# A nanobody against the strand face of ribosome-binding factor A

An arginine sits on a β-strand of bacterial ribosome-binding factor A, with a lysine, a glutamate and several tyrosines for neighbors. This patch of charges and rings, with the helix and loops beside it, was the site for a 113-residue nanobody. Target and binder were modeled together, so every structure and binding outcome here is a prediction rather than a measurement.

Target sequence: MTGRRRVYRVAEKIRELIASKLCHTADPRFAMVTITSAAISADLGEAKIYWNINGGPERAQAAQSAFESAVGFFRSHLAKELGLRTVPRLRFYYDDTLDTVAEVERLFERLSREDKEGSGSQGVE

Starting nanobody: EVQLVESGGGVVQPGGSLRLSCVASRILRSFSSMAWYRQTPGNQRDWLATISRRGYKFYADSVKGRFTVSRDNAKNTVYLQMNSLRPEDTALYYCRDRYEDYWGQGTLVTVSS

Computed backbone of the complex, before any changes:
Amino acid sequence: MTGRRRVYRVAEKIRELIASKLCHTADPRFAMVTITSAAISADLGEAKIYWNINGGPERAQAAQSAFESAVGFFRSHLAKELGLRTVPRLRFYYDDTLDTVAEVERLFERLSREDKEGSGSQGVE
Amino acid sequence: EVQLVESGGGVVQPGGSLRLSCVASRILRSFSSMAWYRQTPGNQRDWLATISRRGYKFYADSVKGRFTVSRDNAKNTVYLQMNSLRPEDTALYYCRDRYEDYWGQGTLVTVSS
């Protein structure tokens, strides 16, 4: 139970740190990138960073390439700021389901879907 | 909870092609994106390709131009078409929804002479 709250706090801190670091980078491929959310695994070994960008698929592909090239840069920043025993691996995901909804509302939708899966159709098979 | 099953691996000669499949137990349009990874023994899983909910496609530099990700909603399936295969592509291949923390068994691809 307490581990779940710690995981959310760490994930939100990671999102904040990555977003802040983006504001201070000169790489034009990150221009107009938004970090929409982050999640971290229960063992703190893997962090998922969700992002979006205005400008269509070519801009998104360039941003993805920039993120992949900069993994070490971001991990070094996180190592400095988090004080965790180990720094998680970072995985960057383009988020075209982006809404401005807080992490809590996104979690609520997942819980609602799980309830409906127990009572509703399984969809097309 | 969605289960994803990888298939389509096998043994192929250098320069050959394979198509991997990732079948979901539920409709994929409930998930925002699907990604492919691979792993060699003793190494971490490397990201290869992603197809977003809207169909945007992303590729690692190591596979760009050789691999193509695609989706068939009628079959709840995501594909990885692998062309111009090299011995370095030998690995266990995985697919994963972006919200899942778990890995399946994967499907083995061996590229050898």

Residues are numbered sequentially along each chain, not by an antibody scheme. Each trial was made on the best design so far, called the template, and compared with it.

In the starting model, the nanobody's framework lay against the target's Arg89, Arg91 and Tyr93 and the helical Gln64 and Glu68. CDR2 covered the target's Tyr94 and the nearby helix, while CDR3 met its Glu46, Lys48 and Tyr50.

## Trial 1: F31I/F58L

F31I/F58L was predicted to bind far worse, and no reliable complex emerged. The binder's Phe31, in CDR1, had made no lasting contact. Phe58, in CDR2, had rested against the target's Ala60, Gln61, Gln64 and Tyr94, bridging helix and strand. That made position 58 the likelier culprit, though this pair could not establish it.

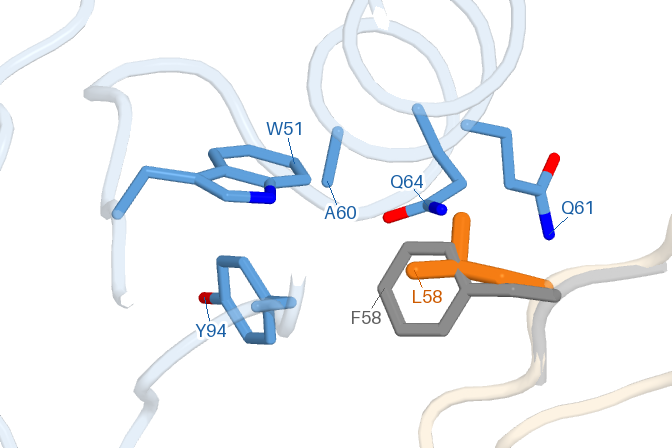
F58L laid onto the template's pose near the target's Ala60, Gln61, Gln64 and Tyr94, with the old side chain gray, the new one orange and target residues blue. Dashes in these pictures mark polar contacts in a single prediction; only those that persist from model to model count as bonds in the text.

## Trial 2: Y56R

Y56R was computed to be unfavorable. The CDR2 tyrosine had packed against the target's Pro57 and Tyr94, whereas the arginine variant could not be placed with confidence. Proline and tyrosine rings make good partners for an aromatic face, which a flexible, charged chain probably replaced poorly.

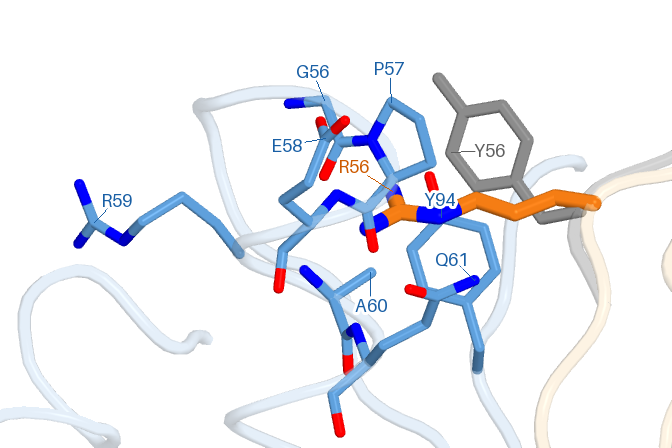
Y56R laid onto the template's pose near the target's Pro57, Ala60 and Tyr94.

## Trial 3: S52D/Y56P

Predicted binding was far worse with S52D/Y56P, which left the pose uncertain. The binder's Ser52, in CDR2, had only grazed the target's Tyr94 and Asp96, and an aspartate there would bring like charges together. Proline at 56 removed the aromatic ring and constrained the backbone. Either mutation could have done the damage.

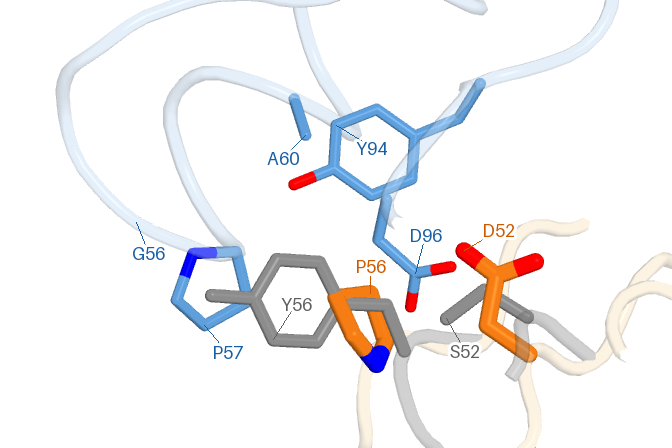
S52D/Y56P laid onto the template's pose near the target's Pro57, Tyr94 and Asp96.

## Trial 4: A35I

A35I was computed to be strongly unfavorable and gave no trustworthy pose. The binder's Ala35, at the end of CDR1, had just reached the target's Tyr93. So light a contact can look like room to grow, but the branched isoleucine may have crowded that ring or the nanobody's own side chains.

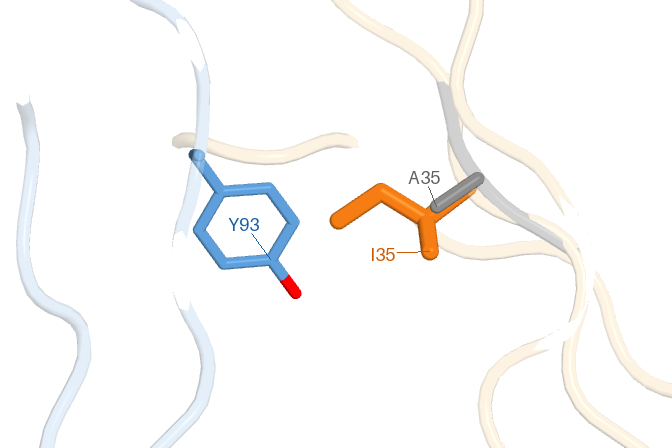
A35I laid onto the template's pose beside the target's Tyr93.

## Trial 5: S32G/Y56R

The S32G/Y56R variant was predicted to bind worse, with its placement unresolved. The binder's Ser32, in CDR1, had only brushed the target's Asp96. Y56R had been similarly unfavorable alone, so losing the ring against the target's Pro57 and Tyr94 could account for the result, with no sign of rescue by glycine.

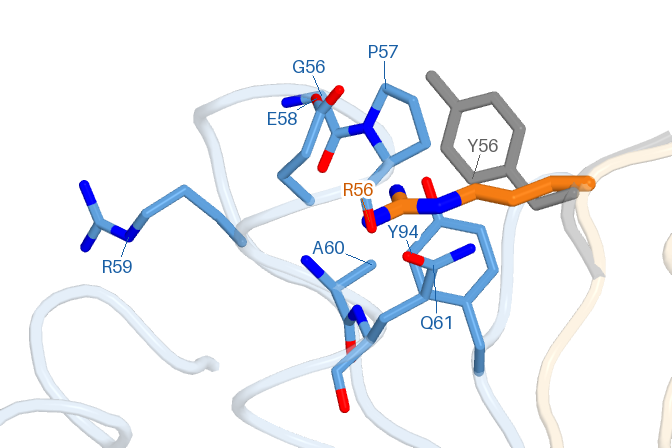
Y56R, from the double mutant, laid onto the template's pose near the target's Pro57 and Tyr94.

## Trial 6: F58L

On its own, F58L was predicted to bind far worse and yielded no dependable complex. It was therefore sufficient to explain the first trial. Leucine is hydrophobic too, but it presumably lacked the broad, flat face needed to span the target's helix and Tyr94.

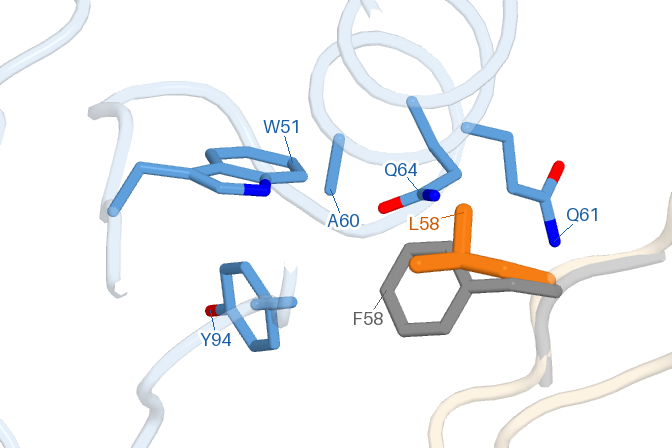
F58L laid onto the template's pose near the target's Ala60, Gln61, Gln64 and Tyr94.

## Trial 7: R96F

R96F was computed to be highly unfavorable. The binder's Arg96, in CDR3, had formed a salt bridge with the target's Glu46 while lying close to the positive Lys48 and Arg91. Phenylalanine removed attraction and repulsion alike, and no convincing pose remained. The lost bridge, the rigid ring's bulk, or both could have been responsible.

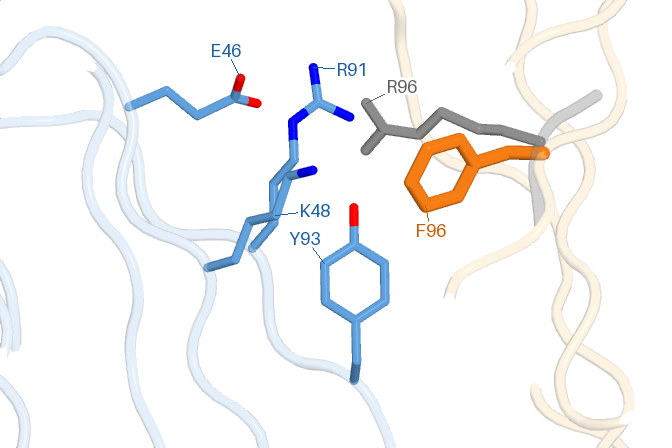
R96F with the target's Glu46, Lys48, Arg91 and Tyr93.

## Trial 8: S52D/E100H

Together, S52D and E100H were predicted to bind worse, without a well-defined complex. The binder's Glu100, in CDR3, had hydrogen-bonded to the target's Lys48 through its backbone, which histidine could in principle also do. Suspicion fell again on an aspartate near the target's Asp96, but S52D was never tested alone.

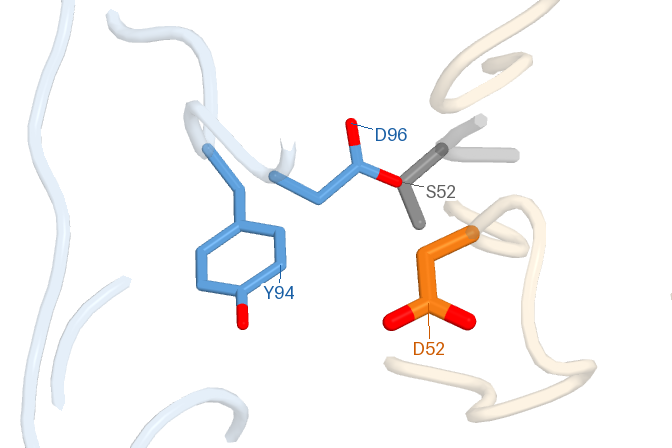
S52D with the target's Tyr94 and Asp96.

## Trial 9: I27F/S32R

I27F/S32R was computed to be about neutral, and the template was kept. Both positions lie in CDR1. Neither isoleucine nor phenylalanine at 27 engaged the target steadily, and arginine at 32 lost the serine's faint touch on the target's Asp96. Although the pose shifted, these side chains seemed peripheral to the interface.

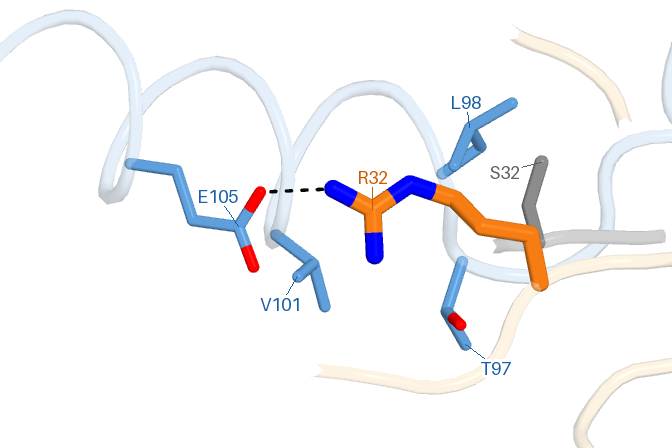
S32R with the target's Thr97, Leu98, Val101 and Glu105.

## Trial 10: R54P

The R54P mutant was predicted to bind worse and had no secure pose. The binder's Arg54, in CDR2, had made only marginal contact with the target's Asp96, too little to explain this. Proline may have distorted the loop, or the positive charge may have helped near the target's acidic residues.

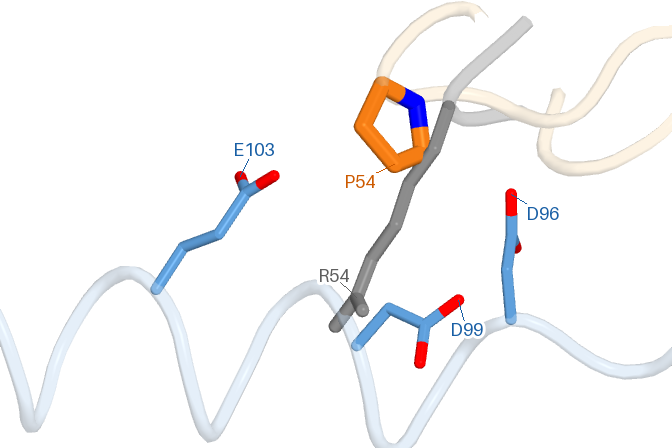
R54P with the target's Asp96, Asp99 and Glu103.

## Trial 11: R98Q

R98Q was computed to be favorable and became the template. The CDR3 arginine had formed a salt bridge with the target's Asp95 and hydrogen bonds to Thr97 and the backbone of Tyr94. In a shifted pose, glutamine gave those up but kept the backbone hydrogen bond to the target's Tyr50 and the packing on Tyr50 and Tyr93.

A contact tally would not explain this gain. Perhaps the shorter, neutral side chain let CDR3 settle more comfortably against the tyrosines.

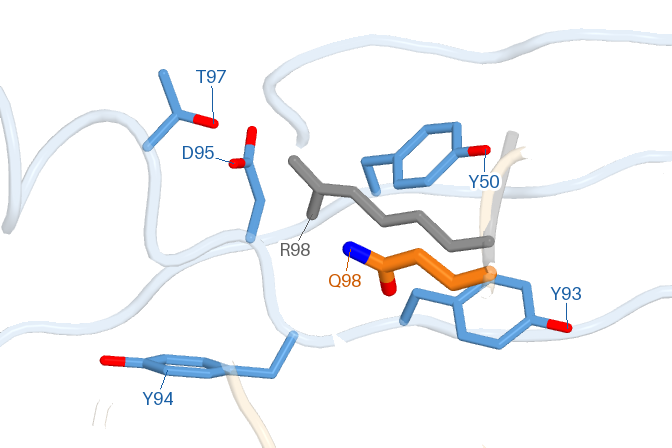
R98Q with the target's Tyr50, Tyr93, Tyr94, Asp95 and Thr97.

## Trial 12: R96I

Added to R98Q, R96I was predicted to bind better and was carried forward. The binder's arginine had still been paired with the target's Glu46 and close to Arg91. Isoleucine surrendered the salt bridge and packed against Arg91, plausibly turning a repulsion into a nonpolar contact.

The pose moved again. The binder's Ser33 now packed on the target's Tyr93, and the backbones of its Tyr99 and Glu100 bonded to the target's Lys48 and Arg91, respectively. The hydrogen bonds from binder Tyr37 to target Tyr93 and from the binder's Arg45 backbone to target Arg91 were lost, as was the packing of binder Ser52 on target Tyr94.

Phenylalanine had removed the same charge with the opposite result, so shape may have mattered. It had been tried before R98Q, however, which muddied the comparison.

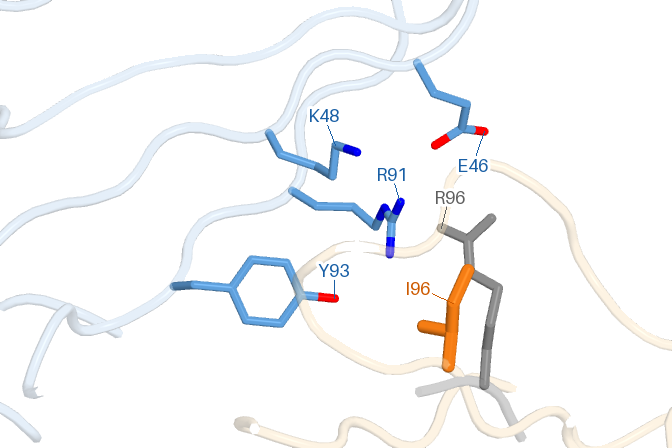
R96I with the target's Glu46, Lys48, Arg91 and Tyr93.

## Trial 13: A35G/R54K

A35G/R54K left predicted binding essentially unchanged and was not adopted. Glycine lost the alanine's slight contact with the target's Tyr93. By now the binder's Arg54 packed on the target's Asp96, bonded to it through the backbone and formed a salt bridge with Glu103. Lysine kept the Asp96 contacts but packed and paired with the target's Asp99 in place of Glu103. Either base appeared to suit this acidic patch, unless the two mutations offset each other.

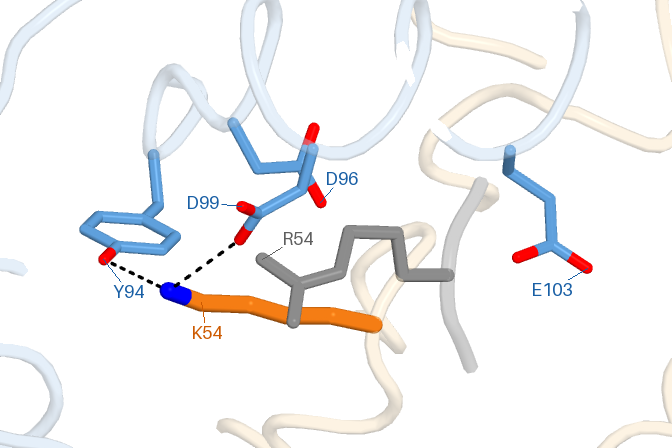
R54K with the target's Asp96, Asp99 and Glu103.

## Trial 14: E100Q

E100Q was computed to make little difference, so the template stood. Glutamate and glutamine made the same backbone hydrogen bond to the target's Arg91, suggesting that the negative charge at this CDR3 position contributed little.

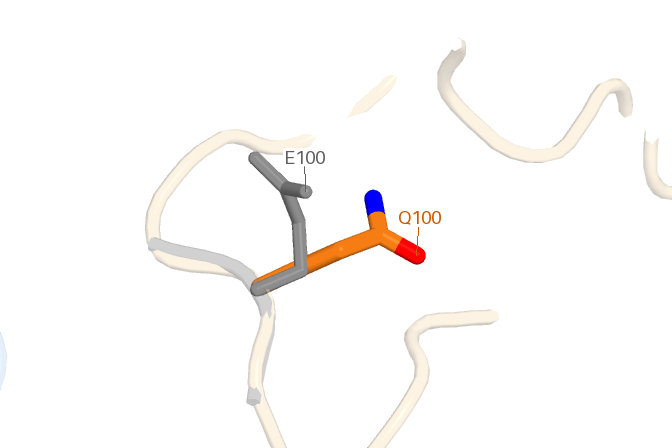
E100Q, with no target residue close enough to be drawn.

## Trial 15: S52T/E100S

The S52T/E100S pair was predicted to bind better and became the template. The binder's Ser52 had been hydrogen-bonded to the target's Asp96, whereas threonine, with its extra methyl group, packed on Tyr94. Serine at 100 preserved the backbone bond to the target's Arg91. As the pose shifted, the binder's Tyr59 gained a backbone hydrogen bond to the target's Gln61. The threonine packing was an appealing explanation, but neither mutation was isolated.

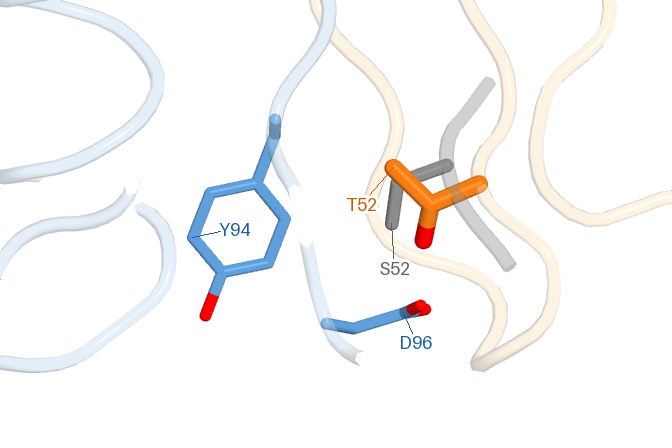
S52T with the target's Tyr94 and Asp96.

## Trial 16: F58H

F58H was computed to be unfavorable. Histidine still contacted the target's Ala60, Gln61, Gln64 and Tyr94, so the difference was not in its partners. A smaller, more polar ring probably covered them less well. Taken with F58L, this suggested that the position needed both flatness and hydrophobicity.

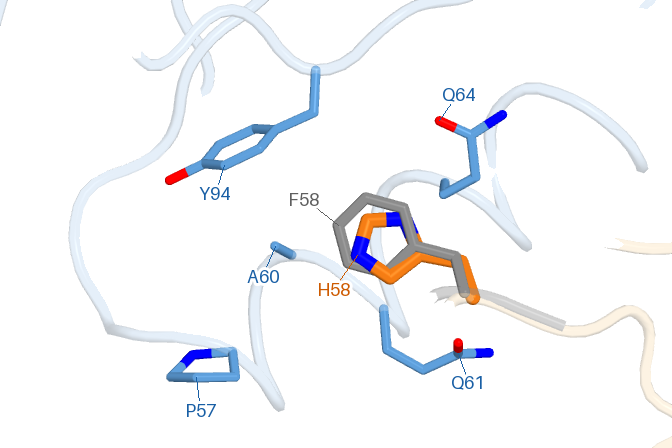
F58H with the target's Ala60, Gln61, Gln64 and Tyr94.

## Trial 17: Q98L

With Q98L, the nanobody was predicted to bind far worse, and its pose became unreliable. Glutamine had packed on the target's Tyr50 and Tyr93 and bonded to Tyr50 through its backbone. Leucine might seem a natural partner for those rings, but both arginine and glutamine had supported a complex. The position may need a slender stem with a polar tip, although the contacts did not settle this.

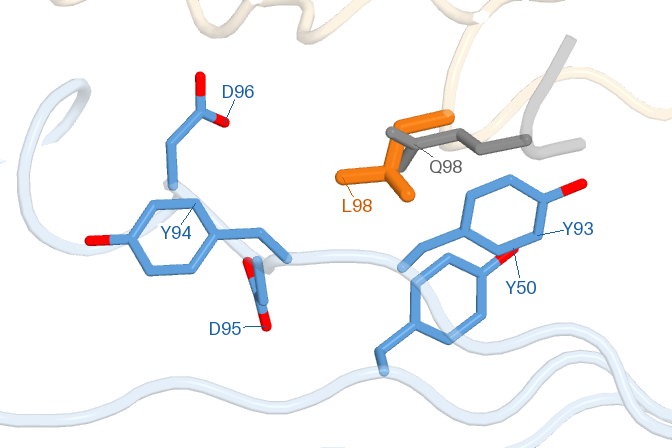
Q98L with the target's Tyr50, Tyr93 and Asp95.

## The resulting design

The best design carried S52T/R96I/R98Q/E100S. It was predicted to bind far better than the starting nanobody, with a confidently modeled interface.

Final sequence: EVQLVESGGGVVQPGGSLRLSCVASRILRSFSSMAWYRQTPGNQRDWLATITRRGYKFYADSVKGRFTVSRDNAKNTVYLQMNSLRPEDTALYYCIDQYSDYWGQGTLVTVSS

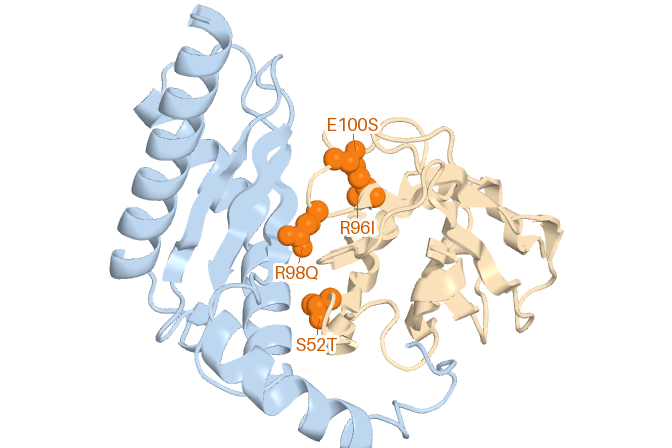
The final complex, with the target pale blue, the binder pale orange and the side chains that differ from the start as orange spheres.

## What this target wants from a binder

The predictions favored a CDR3 whose backbone, from positions 97 to 100, hydrogen-bonded to the target's Lys48, Tyr50 and Arg91. Isoleucine at binder position 96 suited the target's Arg91, and glutamine at 98 suited its Tyr50 and Tyr93, even though each cost a salt bridge. Position 100 accepted glutamate, glutamine or serine. Around these, the modeled binder's Asp101 paired with the target's Lys48, and its framework residues Tyr37, Gln44, Trp47 and Trp103 supplied further packing.

In CDR2, the predictions favored aromatic side chains: Phe58 across the target's helix and Tyr94, and Tyr56 against its Pro57 and Tyr94. A small, uncharged residue fitted at binder position 52, and basic residues at 53 and 54 suited the acidic patch around the target's Asp96. Position 35 appeared to need a small side chain.

The binder substitutions to avoid, as computed, were leucine or histidine at 58, arginine at 56, proline at 54, isoleucine at 35, leucine at 98 and, at least alongside Arg98, phenylalanine at 96. Aspartate at 52, proline at 56 and histidine at 100 were also suspect, but appeared only in unfavorable pairs.